# Shaping a minibinder against ribosomal RNA methyltransferase E

The target was ribosomal RNA small subunit methyltransferase E from Ureaplasma. Its binding site spanned strands, loops and neighbouring helices, mixing charged side chains with tyrosines.

Target sequence: MQTYFVNKIKNKRVYLETEDKHHIVNVMRMKVGSQINVVYNNQKYLAEIINLDPLQVNTISFLNTNSELNKEISLFQASIKPSNFEWSVQKATELGIVNFYQLITKYVNDSQLIKTNRVLKIIKEASEQSARTNLMNYYEQTSFSQLIKIASDFDLIIVAYENEQVNYFNDYLTNIKIATKIACVVGPQGGFAIEEIDELKQLTNTIFIKLTKTILRSETASLYLLANLINTCI

Starting minibinder, 80 residues: HLSPAQERRAEELKAAIRALESRGDGVHKNMKALKRQLQNNPDDPGDVRQAIKDALNGFEQEEDRLMDQIQAHGRELAAL

The two are predicted to dock like this:
Amino acid sequence: MQTYFVNKIKNKRVYLETEDKHHIVNVMRMKVGSQINVVYNNQKYLAEIINLDPLQVNTISFLNTNSELNKEISLFQASIKPSNFEWSVQKATELGIVNFYQLITKYVNDSQLIKTNRVLKIIKEASEQSARTNLMNYYEQTSFSQLIKIASDFDLIIVAYENEQVNYFNDYLTNIKIATKIACVVGPQGGFAIEEIDELKQLTNTIFIKLTKTILRSETASLYLLANLINTCI
Amino acid sequence: HLSPAQERRAEELKAAIRALESRGDGVHKNMKALKRQLQNNPDDPGDVRQAIKDALNGFEQEEDRLMDQIQAHGRELAAL
């Protein structure tokens, strides 16, 4: 059953974006009586096509679903080339991440190539496909200094650090399980500058981990870290 | 089933609904942009942030008015 995040519901009538109307009528070729799911204000509804021209969709019933994680997980993903960055946005959405930050660190290149409207569209589409009831928040062009400024808002900050030689994810399971607001920080292909690592080490709520013995691409590192983290929340 | 006069009125109502929905798309796009500005600029001066919140409230009222008009036209269309 198709799911659409909609602009508004009023008196059971659903207000759809033009692109979604086109998808229902012209791509899916749905008929009067076809049923869809719609999401508005973090609530999912069963809805029905009442008329095709003009398209009219009404809600039938409220769907009580709860797939929320018991943790608020944020990802600070270093800005990387668009295709890989967009992939990480899509996968973070599927995994139930709450906040996604485009992190700008010293060795980040070409961050302006990331188009916010395209990222927001990916979030909407991935949320619809993965049956989320909330849209992931996206923060563009987040500087490293901004990360440091808000660092105290998190119970735990997990930094994926290639040069960490001793500690892996499992070495911190107890800390992870008790934390409720967690930030994950993943650098660009060139890693973090020494001064950036030094600033992160000054934070009392930060742990550094090596993810695997092999070298991971930035977007792979993010997926691996998030997958392990989400497994502690279910 | 519809008379020629009813068919003309039905097409007028459908066109009106489509025009109102198009205006609503523009309103919602503006609301999304303003919400993003608040989200991305938490350090903006309080008067600037309040002006954005006031603009959002105005767009929400416009959206509500548009939806009421759409529903009124929809009821007339269904009654034909």
């Amino acid at each position: 059953m198709q799911t659409y995040f909609v602009n508004k519901i009023k008196n059971k009538r659903v207000y759809l974006e033009t692109e979604d109307k086109h998808h229902i009528v012209n791509v899916m070729r749905m008929k009067v009586g076809s049923q869809i799911n719609v999401v508005y204000n973090n609530q999912k509804y069963l809805a029905e096509i009442i008329n095709l021209d003009p398209l009219q969709v009404n809600t039938i019933s409220f769907l009580n679903t709860n797939s929320e994680l018991n943790k608020e997980i944020s990802l600070f993903q270093a800005s990387i080339k668009p295709s890989n960055f967009e992939w990480s946005v899509q996968k973070a959405t599927e995994l139930g991440i709450v906040n996604f930050y485009q992190l700008i660190t010293k060795y980040v290149n070409d961050s302006q190539l990331i188009k916010t409207n395209r990222v927001l569209k990916i979030i909407k589409e991935a949320s619809e496909q993965s049956a989320r009831t909330n849209l992931m928040n996206y923060y563009e062009q987040t500087s490293f200094s901004q990360l440091i400024k808000i660092a105290s808002d998190f119970d735990l900050i997990i930094v994926a650090y290639e040069n960490e030689q001793v500690n892996y994810f499992n070495d911190y399971l107890t800390n992870i399980k008790i934390a409720t607001k967690i930030a994950c920080v993943v650098g660009p292909q060139g890693g973090f500058a020494i001064e950036e690592i030094d600033e992160l080490k000054q934070l009392t709520n930060t742990i550094f981990i090596k993810l695997t013995k092999t070298i991971l691409r930035s977007e792979t590192a993010s997926l691996y870290l998030l997958a392990n983290l989400i497994n502690t929340c279910i | 089933h519809l008379s020629p006069a009813q068919e003309r009125r039905a097409e007028e109502l459908k066109a009106a609904i489509r025009a109102l929905e198009s205006r609503g798309d523009g309103v919602h796009k503006n609301m999304k942009a303003l919400k993003r500005q608040l989200q991305n600029n938490p350090d903006d001066p309080g008067d600037v942030r309040q002006a954005i919140k006031d603009a959002l409230n105005g767009f929400e009222q416009e959206e509500d008015r548009l939806m009421d008009q759409i529903q009124a036209h929809g009821r007339e269309l269904a009654a034909l």

The binder's first helix ran from target D53 and P54, past Y15, to L120 and Y138. Its second helix faced the target's basic K8, K10 and R13.

All structures and binding effects described here were predicted by computation, not measured. Each round applied substitutions to the running best, initially the starting design, and was judged against it.

## Round 1: E21Q and D25N

Binder E21 formed a salt bridge with target K21 and a backbone hydrogen bond to Y15, while binder D25 hydrogen-bonded to target Y15 and T18. Turning both acids into amides greatly reduced predicted binding. The variant could not be placed reliably. Lost charge may have mattered, but neither substitution was isolated.

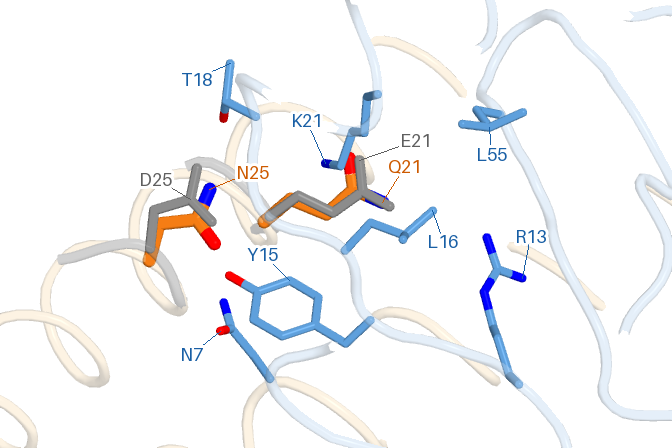
E21Q and D25N laid onto the earlier pose near target Y15, T18 and K21, with old side chains gray, new ones orange and target residues blue. The close-ups each come from a single predicted structure, whose polar contacts are dashed; only those that persist from model to model count as bonds in the text.

## Round 2: N40H and L77W

Binder N40 grazed target Y138, Y139 and E140, and binder L77 just reached target P54. With aromatic rings at both positions, the variant underperformed badly in silico. No dependable complex emerged, and either ring might have crowded the interface.

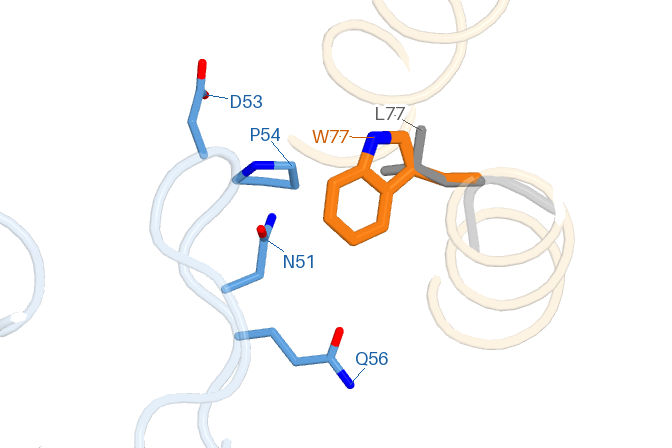
L77W overlaid on the earlier pose near target D53, P54 and Q56.

## Round 3: R36N

Binder R36 lay against target L120 and hydrogen-bonded to the Y138 backbone. Asparagine here was inferior by the score. It only brushed target T116 and E140, suggesting that it was too short to cover this patch.

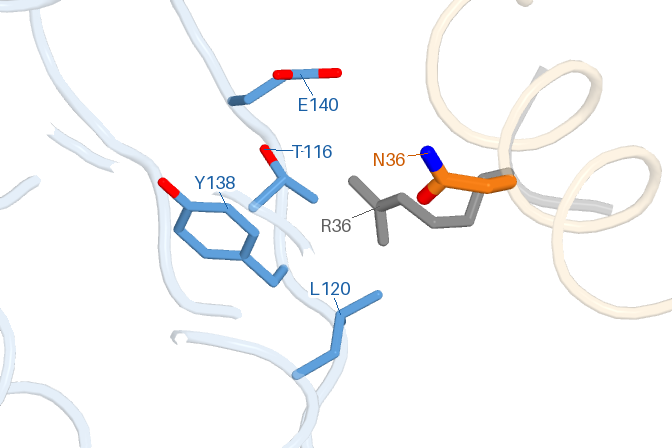
R36N with target T116, L120, Y138 and E140.

## Round 4: G24I and R36Y

Isoleucine replaced binder G24, which made a backbone hydrogen bond to target Y15, and tyrosine replaced binder R36 beside target L120 and Y138. Predicted binding was reduced. Binder I24 rested on target Y15, while binder Y36 met target T116 and E140 but not L120. Hydrogen bonds lost from binder D25 and H28 may have outweighed the new packing, though either substitution could have been responsible.

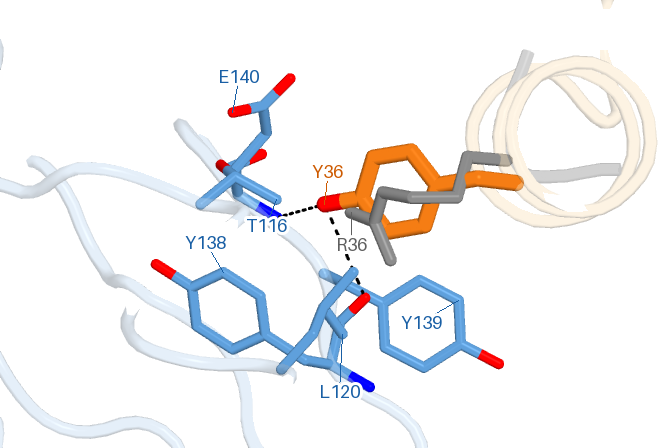
R36Y among target T116, L120, Y138 and E140.

## Round 5: I70T

Binder I70 packed against target R13. The smaller, polar threonine was expected to reduce affinity. It hardly reached R13, and binder G24 and D25 lost their hydrogen bonds to target Y15. Threonine probably gave up packing without supplying anything in exchange.

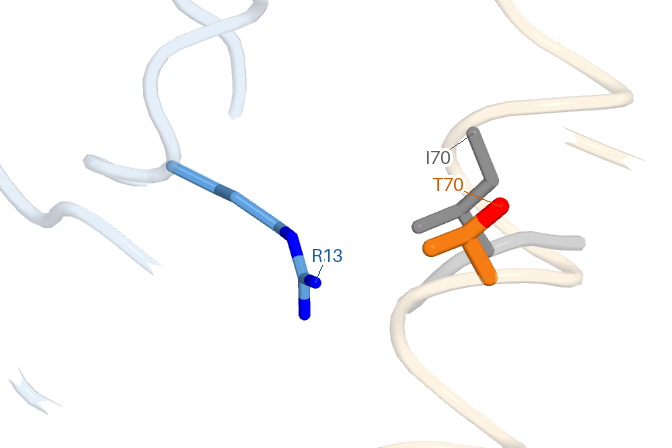
I70T beside target R13.

## Round 6: Q39K

Binder Q39 hydrogen-bonded to the target's Y138 backbone and leaned on Y139. Lysine was far inferior by the score, leaving no trustworthy model of the complex. An amide can both donate and accept hydrogen bonds, so a charged group that only donates may have suited this backbone poorly.

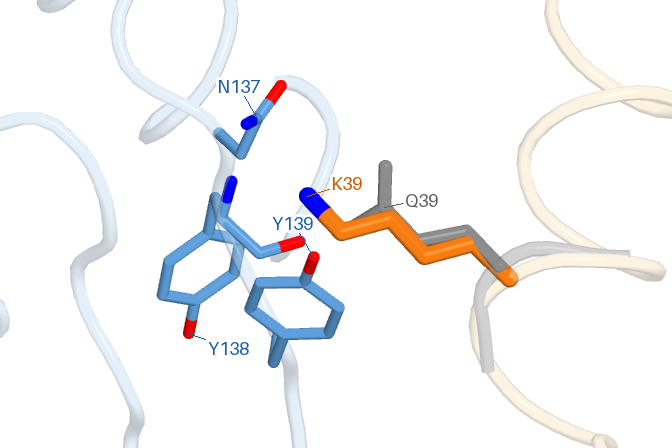
Q39K placed on the earlier pose near target N137, Y138 and Y139.

## Round 7: R36F

Phenylalanine replaced binder R36, removing the charged side chain that lay on target L120 and bonded to the Y138 backbone. Predicted binding was improved, and R36F entered the running best.

The ring packed against target T116, L120, Y138 and E140. Binder N40 now bonded to the target's Y138 backbone and contacted Y139, while binder K32 gained a hydrogen bond to target N7. A flat, nonpolar ring apparently fitted this patch. Tyrosine's hydroxyl may have interfered in round 4, although G24I clouded that comparison.

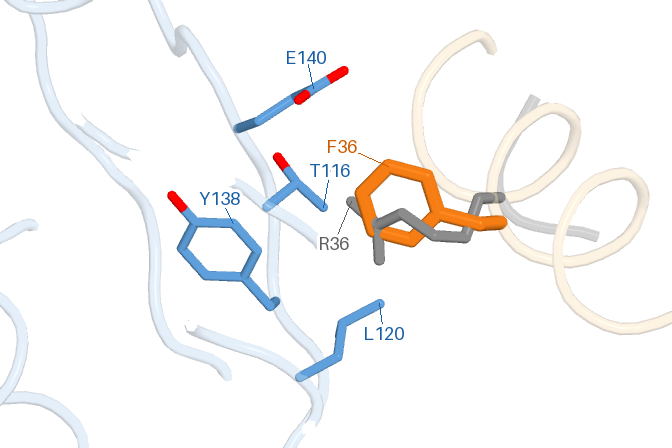
R36F with target T116, L120, Y138 and E140.

## Round 8: I70D and G74E

In the running best, binder I70 rested on target Y15 and binder G74 scarcely touched target R13. The variant with two added acids outperformed it in silico, and both were carried forward.

Each formed a salt bridge with target R13, as did binder E21. Binder D70 also hydrogen-bonded to target Y15, and binder E74 packed against target R13 and Q56, although binder D64 lost its bridge to target K8. Surrounding the arginine with carboxylates probably helped, but the credit belonged to the pair.

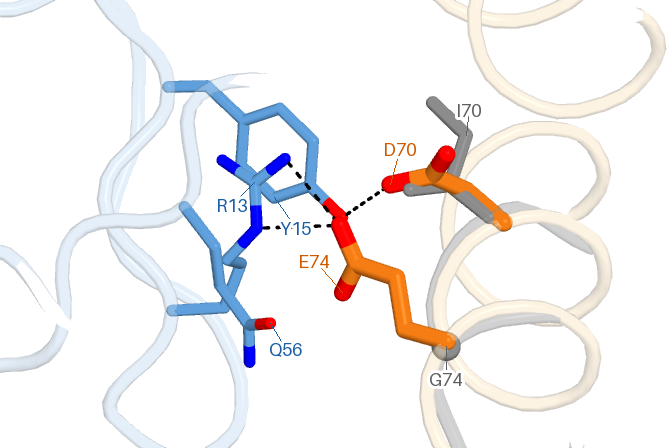
I70D and G74E with target R13, Y15 and Q56.

## Round 9: G24L

Binder G24 by now had no persistent target contact. Leucine was expected to enhance affinity and joined the running best. It packed against target Y15, plausibly covering exposed ring surface. Leucine also favors helices more than glycine or the β-branched isoleucine does, which may have contributed.

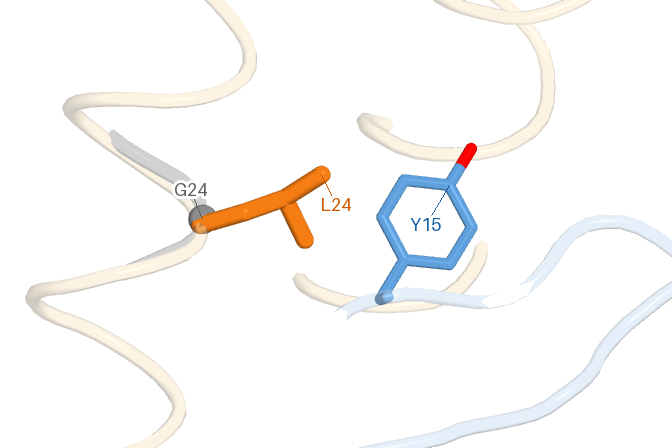
G24L beside target Y15.

## Round 10: M67I

Binder M67 nestled among target K8, K10 and Y15. With isoleucine, predicted binding was essentially unchanged, so methionine stayed. Isoleucine kept the same partners, and although binder D25, Q71 and E74 shed contacts, another moderately sized aliphatic side chain seemed adequate.

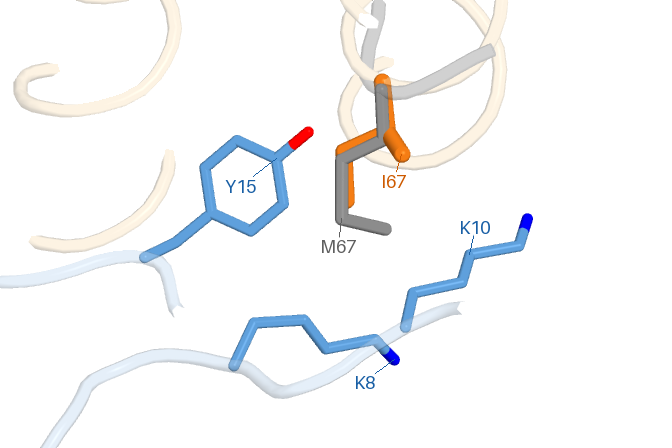
M67I among target K8, K10 and Y15.

## Round 11: D25G

Binder D25 hydrogen-bonded to target T18 and paired with target K21. Glycine performed about equally in silico and was not retained. Both interactions vanished, suggesting that they had added little, perhaps because water competes for such polar groups. This hinted, without proof, that E21Q had been the costlier substitution in round 1.

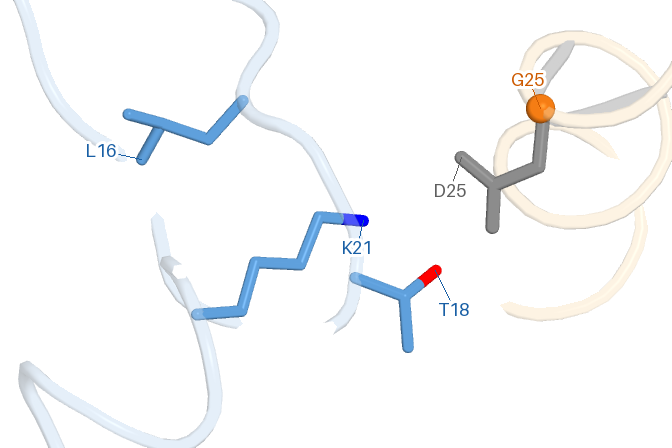
D25G near target L16, T18 and K21.

## Round 12: N40E and E74R

Binder N40 bonded to the target backbone at Y138 and E140, while binder E74 bridged to target R13 and touched Q56. Together, the substitutions sharply reduced predicted binding, and the binder's placement became uncertain. Arginine could have been repelled by target R13, and glutamate cannot donate hydrogen bonds as asparagine does. Either might have sufficed.

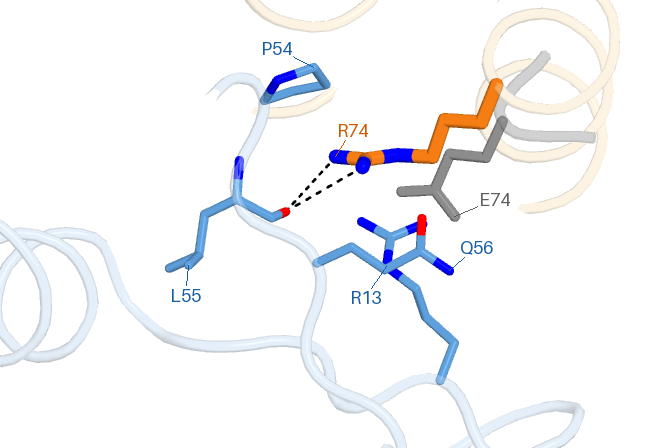
E74R near target R13, P54 and Q56.

## Round 13: N40Y

Tyrosine replaced binder N40, which packed against target Y139 besides making its backbone bonds. The variant was much inferior by the score. The ring contacted only target E140, the backbone bonds disappeared, and binder F36 lost touch with target Y138. A compact amide therefore seemed important, consistent with the paired substitutions containing N40H and N40E.

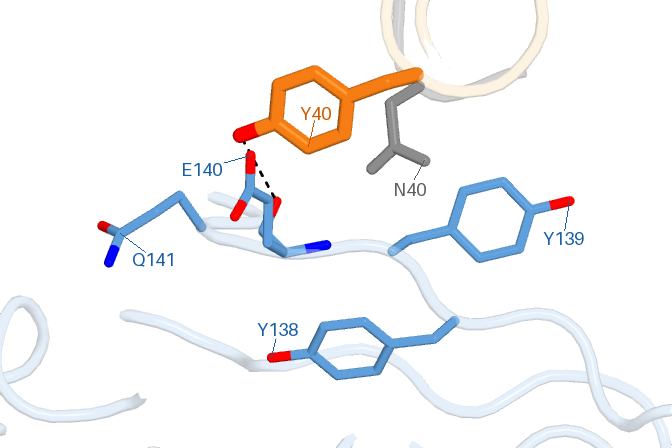
N40Y beside target Y138, Y139 and E140.

## Round 14: M67R

This substitution put a positive charge where binder M67 met target K8, K10 and Y15. It was expected to reduce affinity severely. No convincing bound arrangement was found, but repulsion from the target's lysines was a plausible cause.

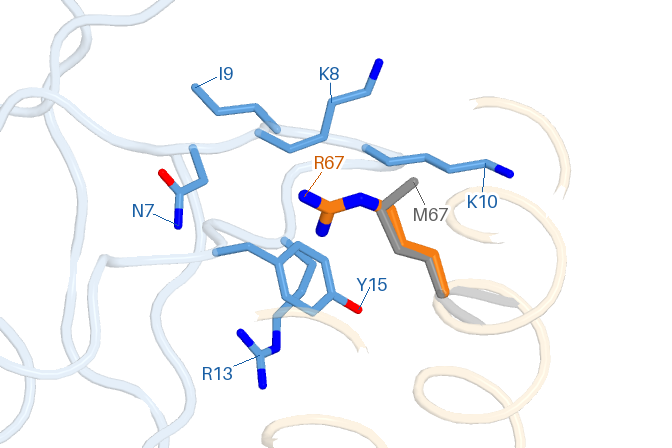
M67R superimposed on the earlier pose near target K8, K10 and Y15.

## Round 15: R18Y

Binder R18 formed a salt bridge with target D53. Tyrosine left predicted binding about the same, and arginine was kept. The new side chain hydrogen-bonded to target D53 and lay against P54, apparently an even trade for the charge pair.

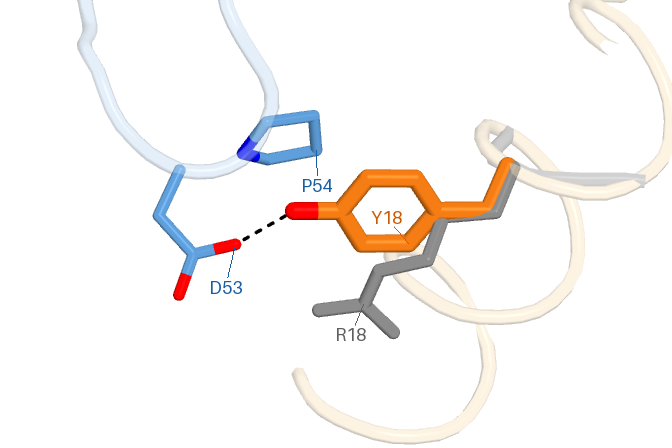
R18Y with target D53 and P54.

## Round 16: R18Y and D43L

These substitutions removed the salt bridges from binder R18 to target D53 and from binder loop residue D43 to target K149. The variant was comparable by the score, so the running best stood. Tyrosine behaved as before, and leucine made no lasting contact. Since R18Y alone was neutral, the loop's bridge appeared dispensable.

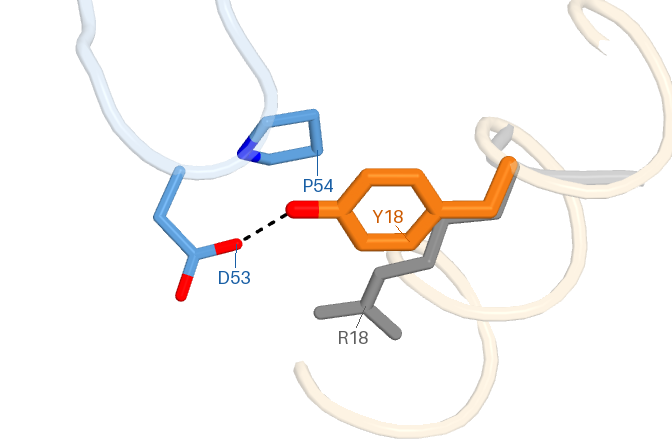
R18Y in the double variant, near target D53 and P54.

## Round 17: F36W and E63L

Binder F36 covered target T116, L120, Y138 and E140, and binder E63 packed and paired with target K8. The double variant underperformed by a wide margin in silico. Tryptophan kept the same neighbours, but binder N40 lost its bond to the target's Y138 backbone. Leucine failed to engage target K8, which paired with binder E60 instead. Extra ring bulk, the missing acid or both could have been responsible.

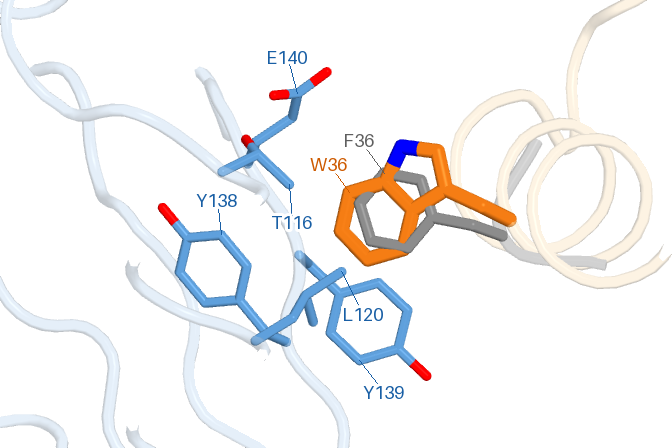
F36W among target T116, L120, Y138 and E140.

## Round 18: M67F

An aromatic ring replaced binder M67 against target K8, K10 and Y15. Predicted binding was greatly reduced. Phenylalanine touched the same residues, but binder D25 and D68 lost salt bridges to target K21 and K10, respectively, and binder Q71 left target R13. The rigid ring may have fitted poorly, though contacts alone did not explain the drop, since M67I had tolerated similar losses.

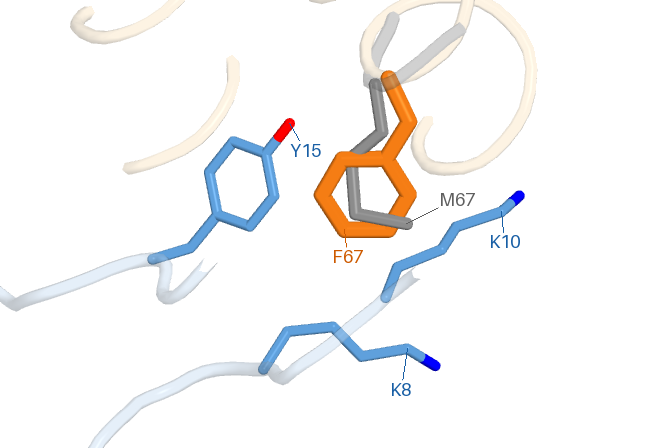
M67F among target K8, K10 and Y15.

## The overall best and what the predictions favored

The best design came from round 9 and carried G24L, R36F, I70D and G74E. It far outperformed the start in silico, with a confidently modelled interface.

Final sequence: HLSPAQERRAEELKAAIRALESRLDGVHKNMKALKFQLQNNPDDPGDVRQAIKDALNGFEQEEDRLMDQDQAHERELAAL

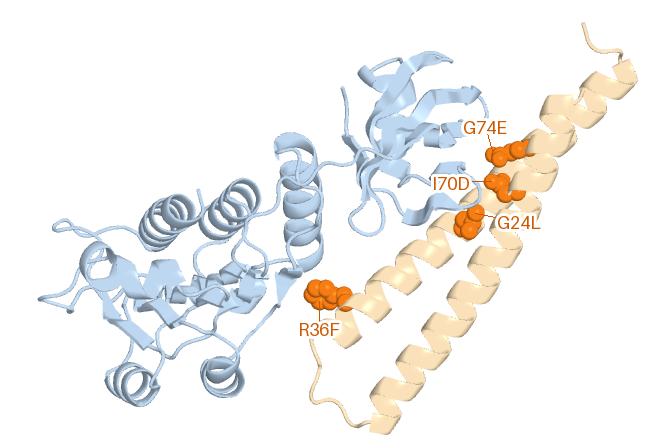
The final complex, with the target pale blue, the binder pale orange and side chains differing from the start as orange spheres.

On the binder's first helix, the predictions favored leucine at 24 against target Y15, phenylalanine at 36 against target L120 and its neighbours, and neutral amides at 39 and 40 along the target backbone around Y138. On the second, they favored methionine or isoleucine at 67, with acids at 70 and 74 facing target R13. Binder E21 and E63 seemed worth keeping, though neither was changed alone, whereas binder positions 18, 25 and 43 tolerated the substitutions tried.

The predictions argued against positive charge facing the target's basic strands, a ring at binder position 40 or 67, lysine at 39, and short, uncharged polar residues at 36 or 70. Overall, they favored closely sized nonpolar side chains, amides beside the target's backbone and acids opposite its basic residues.